# Recognition of an HNH/Endo VII nuclease toxin by a minibinder

Target, an HNH/Endo VII superfamily nuclease toxins domain-containing protein from Bacillales (possibly one domain of it): MKDATLHMTKKIEGEAIDRIPKSSNSSIKGTGKAKFSTNNLPKDPKELINNGWKDVTPEGMAKNTNSREFIDPETGMKVRFDPGKPGANGFEGKDHYHVYNPNSTGKRDYYLDVNGNPVPKGSKASHIEP

Starting binder, 72 residues: MSEKVREKLDEFLEALQNGNNPPHKYDIVVDSLENDELKEFYEAFPEAVKHINIDPAMVDYFRYQLEEDLEQ

Predicted complex (target, then binder):
């Protein structure tokens, strides 16, 4: 993943979030963790949070858009959720995900499709409807 | 600046100004432009955004995205 975003993932020493909860009223998930993949993403992105993923949405994006970014601290899988705009055509009008390719070399292999294959930024296959 | 780049820049500025899913629109713009066209887009972007009311954090986010996409 690129670190170019102004509101990047915080560099927290030791990446302690994955199973070392800070105990001041922190919630421990009461259910088993669902495993998500390119072909098994939830319709509601809150399910990612409920299963231990972290919101890593850049500040500008969080303040000015409804798009959100999430990362699974256990696997490093990272996604952006773009909610559909009612009335818009094509994918702009549909809730969809983009899955970041951890082995990306640039814009031509930036995302993964539903089968986990690298696809270009902007390609139809990079839009994964839950 | 070529006509194609101007059209794509206007489309993206509209998305930014109106909050119409800018990360989605950005990806489409990048896919539609050759590397030399994307460079024209990048070079025009700072001046173009001065004419819309947009959070500087959004400008910085997409400027960094453009820089990365130009580097490949």

The site on the target comprised a histidine cluster (His96, His98, His127), nearby Arg80 and Tyr111, loops bearing Lys107 and Lys121, and a helix carrying Met61 and Asn64. The binder's second helix faced the histidines and Arg80, while its fourth ran from the target helix to the lysines.

Every structure and outcome here reflects a computational prediction, not a laboratory measurement. Each variant carried one or more swaps in the binder and was compared with the template, the best design up to that point.

## The binder's second and fourth helices

For this binder, Pro23→Thr, Ile28→Leu and Tyr64→Phe together were predicted to hinder binding. In the second helix, Pro23 had rested against target Met61 and Arg80, and Ile28 against target Gly122; their replacements only grazed these partners. Binder His24 also lost its packing with target His96, while position 64 had little contact in either form. A looser fit of the second helix was a plausible cause, though no swap was isolated.

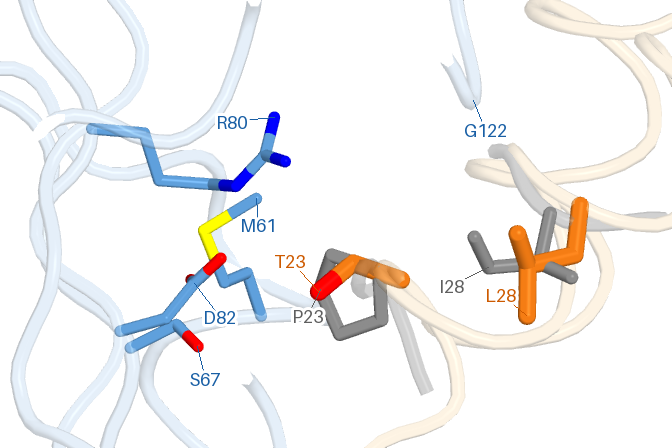
Pro23→Thr and Ile28→Leu near target Met61, Arg80 and Gly122, with old side chains gray, new ones orange and target residues blue. The close-ups each come from a single predicted structure, whose polar contacts are dashed; the text counts only contacts that most of the models share.

When Pro22→Val, Tyr64→Lys and Asp69→Ser were made, predicted recognition of the target deteriorated sharply. The binder could no longer be placed reliably, so its new contacts were unknown. Pro22 had lain against target Thr65, and Asp69, late in the fourth helix, had engaged target Lys107 and Lys121. Either loss could have mattered.

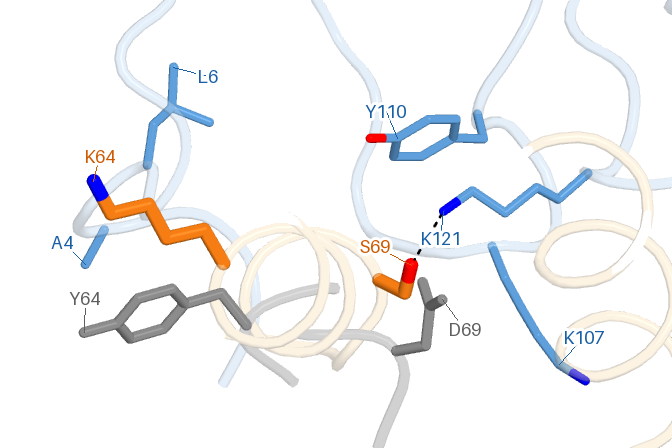
Asp69→Ser and Tyr64→Lys, with target Ala4, Lys107, Tyr110 and Lys121.

Asp69→Gln alone pushed computed binding steeply downward, again leaving the binder's placement uncertain. The aspartate had formed a salt bridge with target Lys121 and a backbone hydrogen bond to target Lys107. Glutamine is still polar, but longer and uncharged, which suggested that this spot between lysines called for a compact acid. The starting design remained the template.

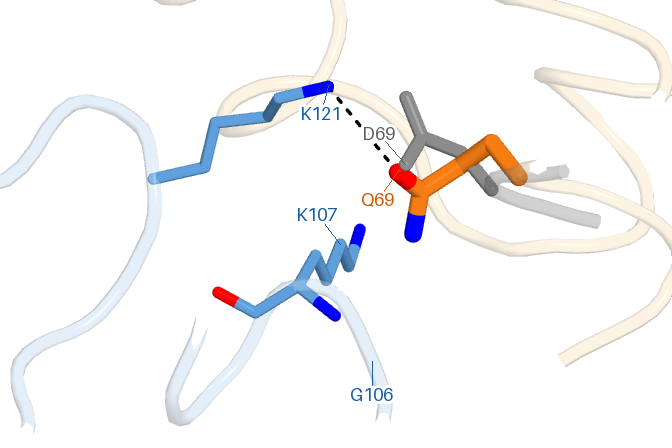
Asp69→Gln beside target Gly106, Lys107 and Lys121.

## The target's histidine cluster and Arg80

For this binder, His24→Glu was predicted to help binding, and the variant became the template. The histidine, in the second helix, had nestled among target Phe91, Glu92, His96 and His127, hydrogen-bonding to the last. Glutamate gave up some of that packing but made hydrogen bonds to target His96, His98 and His127. A carboxylate can accept bonds from several imidazole rings at once, and this apparently outweighed the like charge of target Asp82 close by.

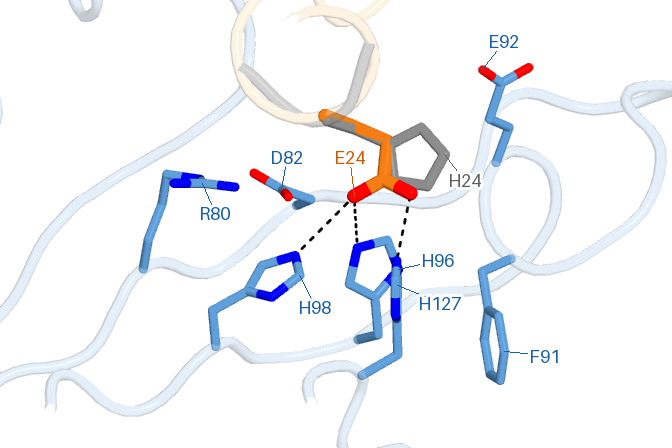
His24→Glu among target Asp82, His96, His98 and His127.

With Asp27→Asn, modelled recognition deteriorated greatly. One helical turn beyond Glu24, the asparagine kept the hydrogen bond to target Tyr111 and still leaned on target Tyr111 and Lys121. However, the salt bridge to target Arg80 disappeared, as did the bond from binder Glu24 to target His96. Since the amide has nearly the shape of the acid, charge was probably what counted.

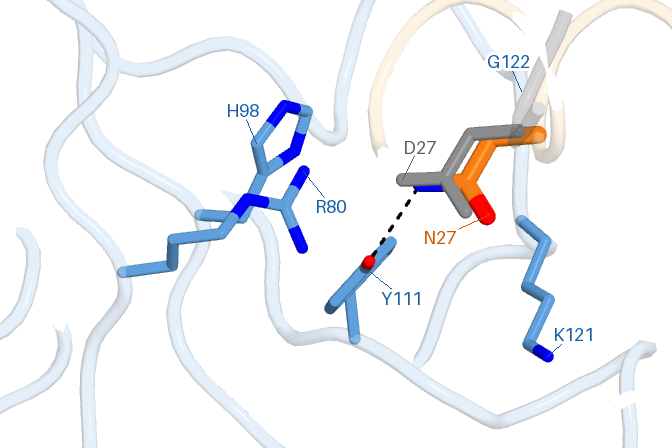
Asp27→Asn with target Arg80, Tyr111 and Lys121.

Taken together, Glu24→Ser, Met58→Phe and Gln65→Glu drove predicted binding far downward. Serine scarcely reached the target histidines that glutamate had bonded. In the fourth helix, Phe58 added contact with target Met61, and Glu65 turned a hydrogen bond with target Lys121 into a salt bridge, although binder Asp69 lost its packing against target Lys107. The missing histidine bonds were the likeliest explanation, but the other swaps could have contributed.

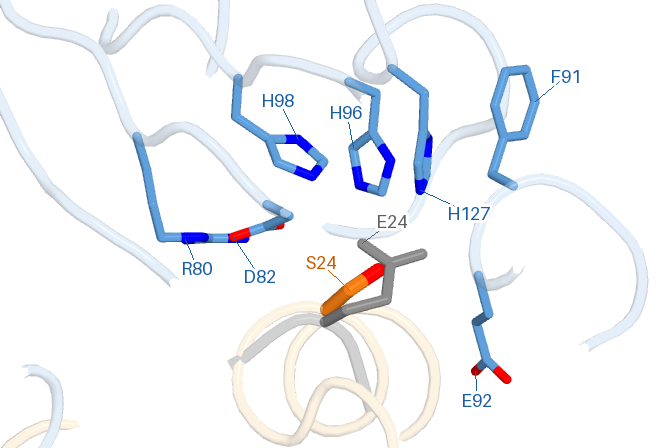
Glu24→Ser with target His96, His98 and His127.

In this binder, the combination of Glu24→Asp, Asp27→Lys and Asp55→Glu was expected to hinder binding severely. No trustworthy arrangement of the complex emerged. The swaps shortened the acid facing the target histidines, put a positive charge where target Arg80 had found a negative partner, and lengthened a loop residue that had bonded to target Asn64. Given the result with asparagine at 27, the charge reversal was a strong suspect.

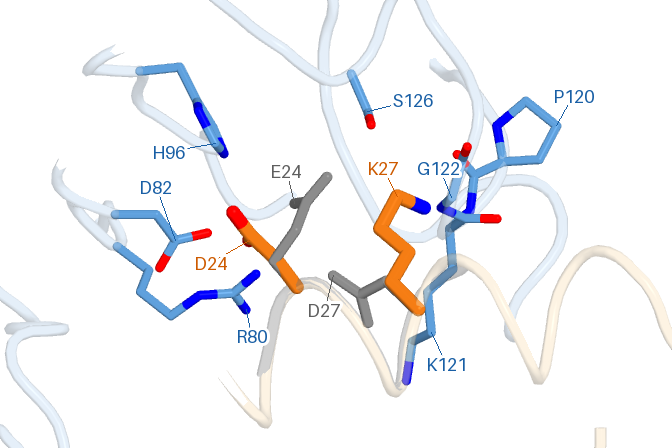
Glu24→Asp and Asp27→Lys, with the variant laid onto the earlier design's pose, near target Arg80, Asp82, His96 and Lys121.

## The flanks of the site

Once Asp31→Tyr was made, predicted recognition improved, and the swap was carried forward. Aspartate, toward the end of the second helix, had touched only target Gly122, whereas tyrosine lay along the target loop from Pro120 to Ser123. Binder Ile28 gained contact with target Gly122, and binder Tyr61 lost contact with target Pro58. A flat ring can cover the exposed backbone of such a loop, which may have helped in this template.

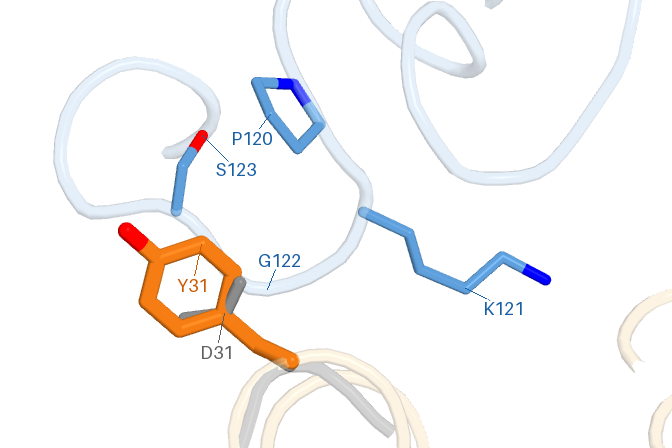
Asp31→Tyr, with the old binder laid onto the new pose, beside target Pro120, Lys121, Gly122 and Ser123.

As a group, Lys8→Leu, Asn21→Gly and Met58→Leu pushed computed binding upward, and all entered the template. Leu58 kept methionine's contacts with target Gly60 and Asn64 and added target Thr65. Neither Leu8, in the first helix, nor Gly21, in a loop, touched the target steadily. Elsewhere, binder Pro23, Glu24 and Ile28 settled against target Ser67, His96 and Glu92 respectively, while Ile28 left target Gly122 and binder Asn20 lost a hydrogen bond to target Lys85. Glycine's backbone freedom may have let the second helix reseat, but the credit could not be divided.

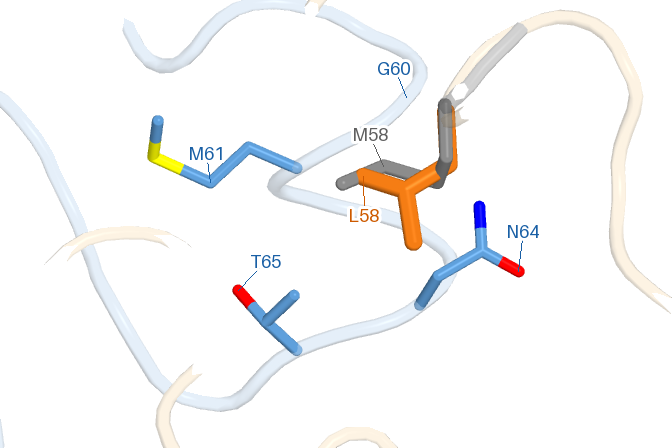
Met58→Leu against target Gly60, Met61, Asn64 and Thr65.

For this template, Pro23→Ile, Tyr31→Asp and Ser32→Lys were predicted to hinder binding. Ile23 retained target Arg80 but traded target Met61 and Ser67 for Thr65. Asp31 covered less of the target loop, and position 32 stayed out of contact. The binder shifted, gaining backbone hydrogen bonds to target Lys107 but losing the bond between its Glu24 and target His96. Both variants lacking Pro23 had fared worse, hinting that its rigid ring helped seat the helix.

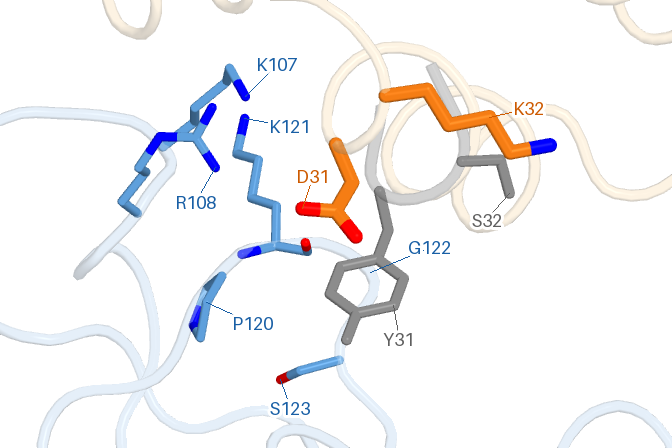
Tyr31→Asp and Ser32→Lys, with target Lys107, Arg108 and Pro120 through Ser123.

## The target's lysine-bearing loops

With Asn35→Asp, modelled recognition continued essentially unaltered, and the template was kept. This third-helix residue exchanged a hydrogen bond to target Lys107 for salt bridges with target Lys107 and Arg108. Pairing with flexible, well-hydrated side chains often returns little more than it costs in lost hydration, which may have been the case here.

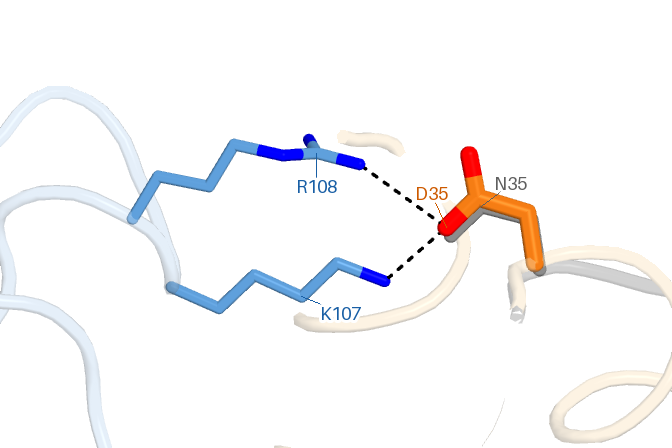
Asn35→Asp facing target Lys107 and Arg108.

Gln72→Arg moved predicted binding in neither direction and was not retained. The binder's last residue had rested on target Gly106 and Lys107; arginine lay on target Thr105 and Gly106 instead. A chain end can usually adjust easily, and one light contact seemed as useful as another.

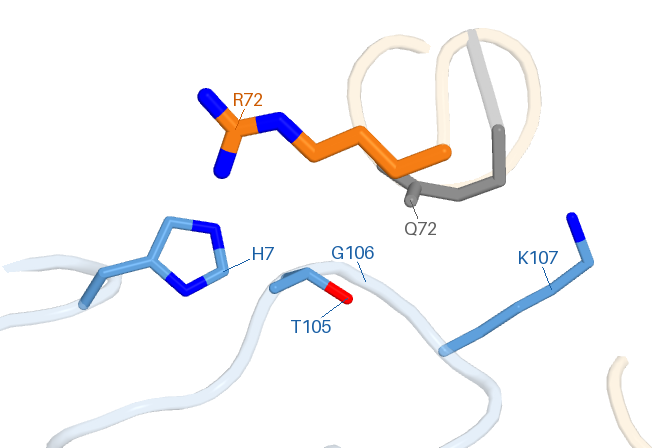
Gln72→Arg near target Thr105, Gly106 and Lys107.

For this binder, the reversion Tyr31→Asp was computed to be roughly binding-neutral. Its footprint shrank to target Gly122, and binder Asp27 lost its packing against target Lys121. The contacts did not explain why gaining tyrosine had helped while losing it cost so little; its value may have depended on the surrounding sequence. The result also pointed away from Asp31 as the sole cause of the decline with Ile23 and Lys32. Tyr31 stayed in the template.

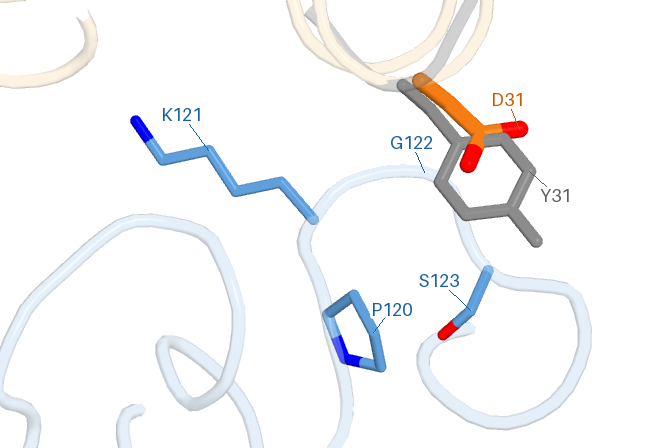
Tyr31→Asp beside target Pro120, Lys121, Gly122 and Ser123.

When Val30→Gln, Tyr31→Asn and Asn35→Asp were combined, predicted recognition deteriorated markedly. Gln30 touched target Lys107 and Lys121 as valine had, Asn31 covered less of the loop but bonded to the backbone of target Lys121, and Asp35 paired with target Lys107. Binder Asp69, however, lost its backbone bond to target Lys107, and binder Asp27 its packing against target Lys121. Because Asp35 alone and a small residue at 31 had been tolerated, suspicion fell on position 30, where valine may have better suited the lysines' hydrocarbon stems.

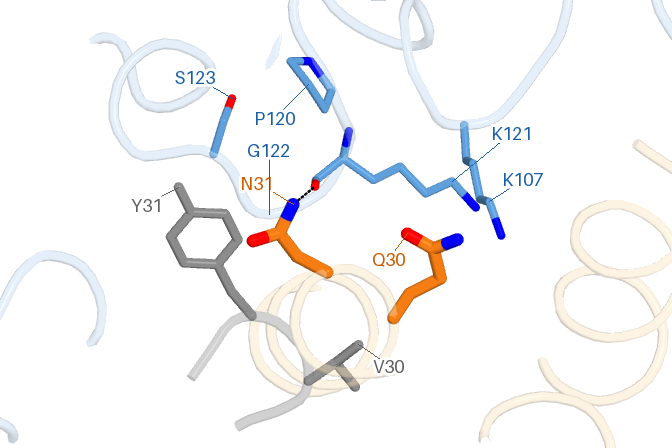
Tyr31→Asn and Val30→Gln with target Lys107, Lys121 and Gly122.

## Around the target's Asn64, Lys85 and Glu92

Gly19→Arg left computed binding about where it stood and was not adopted. Glycine, in the loop before the second helix, had merely brushed the target. Arginine hydrogen-bonded to target Asn66 and the backbone of target Lys63 and Thr65, and binder Asn20 gained bonds too. These additions may have been offset by the nearby positive charge of target Arg68 and by the lost bond between binder Gln65 and target Lys121.

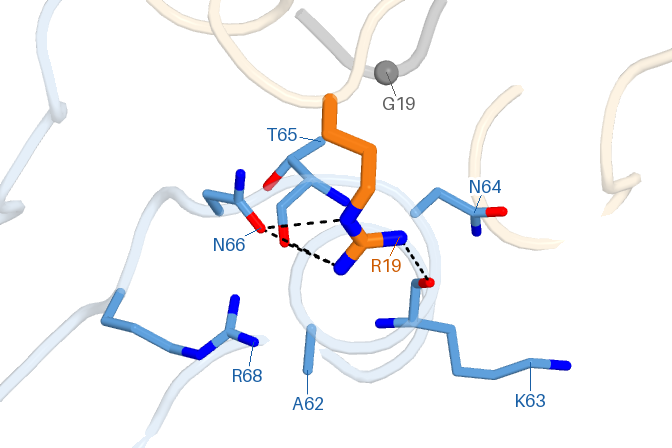
Gly19→Arg alongside target Lys63, Asn64, Thr65, Asn66 and Arg68.

For this binder, Ile28→Lys was predicted to be about neutral, leaving the template unchanged. Isoleucine had leaned on target Glu92, while lysine hardly touched it and formed no salt bridge despite the opposite charge. Binder Glu24 also lost some packing with target His96. The contact at position 28 appeared to contribute little.

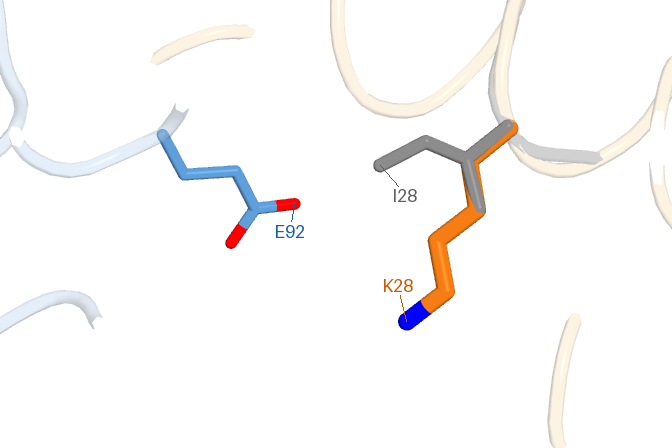
Ile28→Lys near target Glu92, with the old binder laid onto the new pose.

After Asn20→Asp, Glu24→His and Val30→Gln, modelled recognition deteriorated steeply. Asp20 gained a salt bridge with target Lys85, but His24 only rested against target Glu92 and His127, with none of glutamate's hydrogen bonds. Gln30 made a backbone bond to target Lys107, while binder Asn35 and Gln65 lost their bonds to target Lys107 and Lys121. The result fitted the earlier preference for Glu24, though Gln30 may have shared the blame.

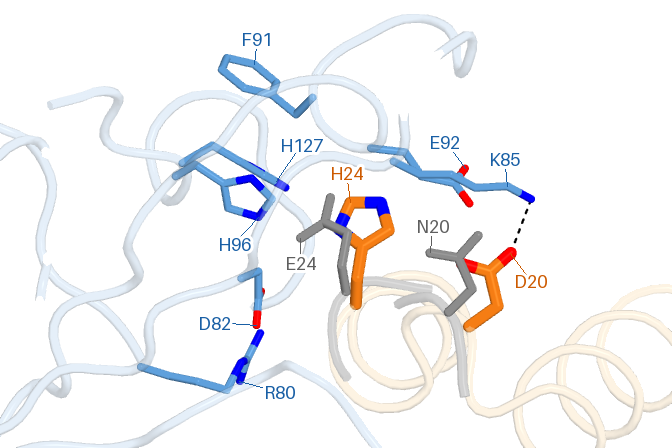
Glu24→His and Asn20→Asp with target Lys85, Glu92, His96 and His127.

Together, Gly19→His, Leu58→Gln and Gln72→Ser pushed predicted binding far downward. His19 touched target Asn64, and Ser72 bonded to the backbone of target Lys107. Gln58 kept target Asn64 but lost leucine's contacts with target Gly60 and Thr65, and the second helix gave up packing against target Ser67, Glu92 and His96. Positions 19 and 72 had tolerated other swaps, so a polar residue at 58 was a plausible, unproven cause.

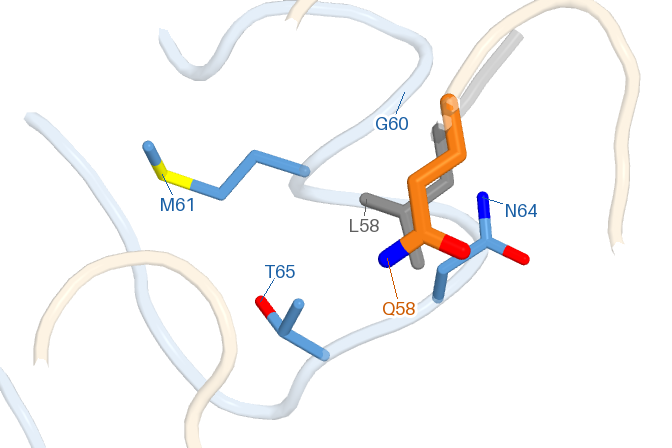
Leu58→Gln opposite target Gly60, Met61, Asn64 and Thr65.

## The interface as a whole

The best design carried Lys8→Leu, Asn21→Gly, His24→Glu, Asp31→Tyr and Met58→Leu. It was predicted to bind far better than the starting design, with a confidently modelled interface.

Final sequence: MSEKVRELLDEFLEALQNGNGPPEKYDIVVYSLENDELKEFYEAFPEAVKHINIDPALVDYFRYQLEEDLEQ

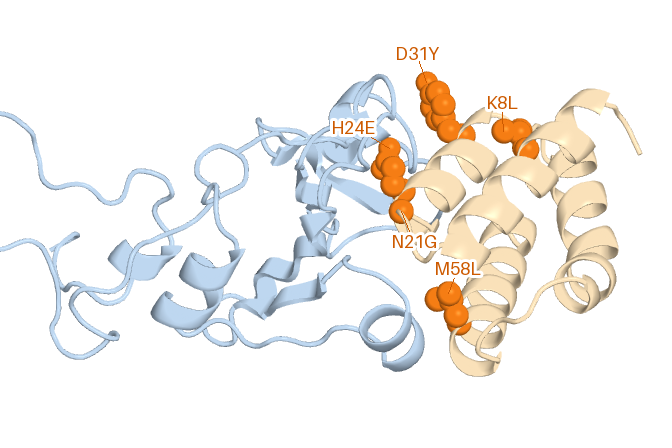
The final complex, with the target pale blue, the binder pale orange and side chains that differ from the start as orange spheres.

Above all, the predictions favored well-placed acids on the binder: Glu24 reaching the target's histidine cluster, Asp27 paired with target Arg80, and Asp69 between target Lys107 and Lys121. A single swap supported each. Less directly, combined swaps favored nonpolar packing by Pro23 against target Met61 and Arg80, Val30 against the target lysines, and Leu58 against the target helix. Tyr31 on the target's Pro120 loop helped once but later proved dispensable, and binder positions 19, 28, 35 and 72 each accepted a charged residue without clear gain.

The predictions argued against neutralizing the key acids and, more tentatively, against shortening Glu24, replacing Pro23 or placing glutamine at 30 or 58. Extra hydrogen bonds and salt bridges around the rim did not make up for disturbing those positions.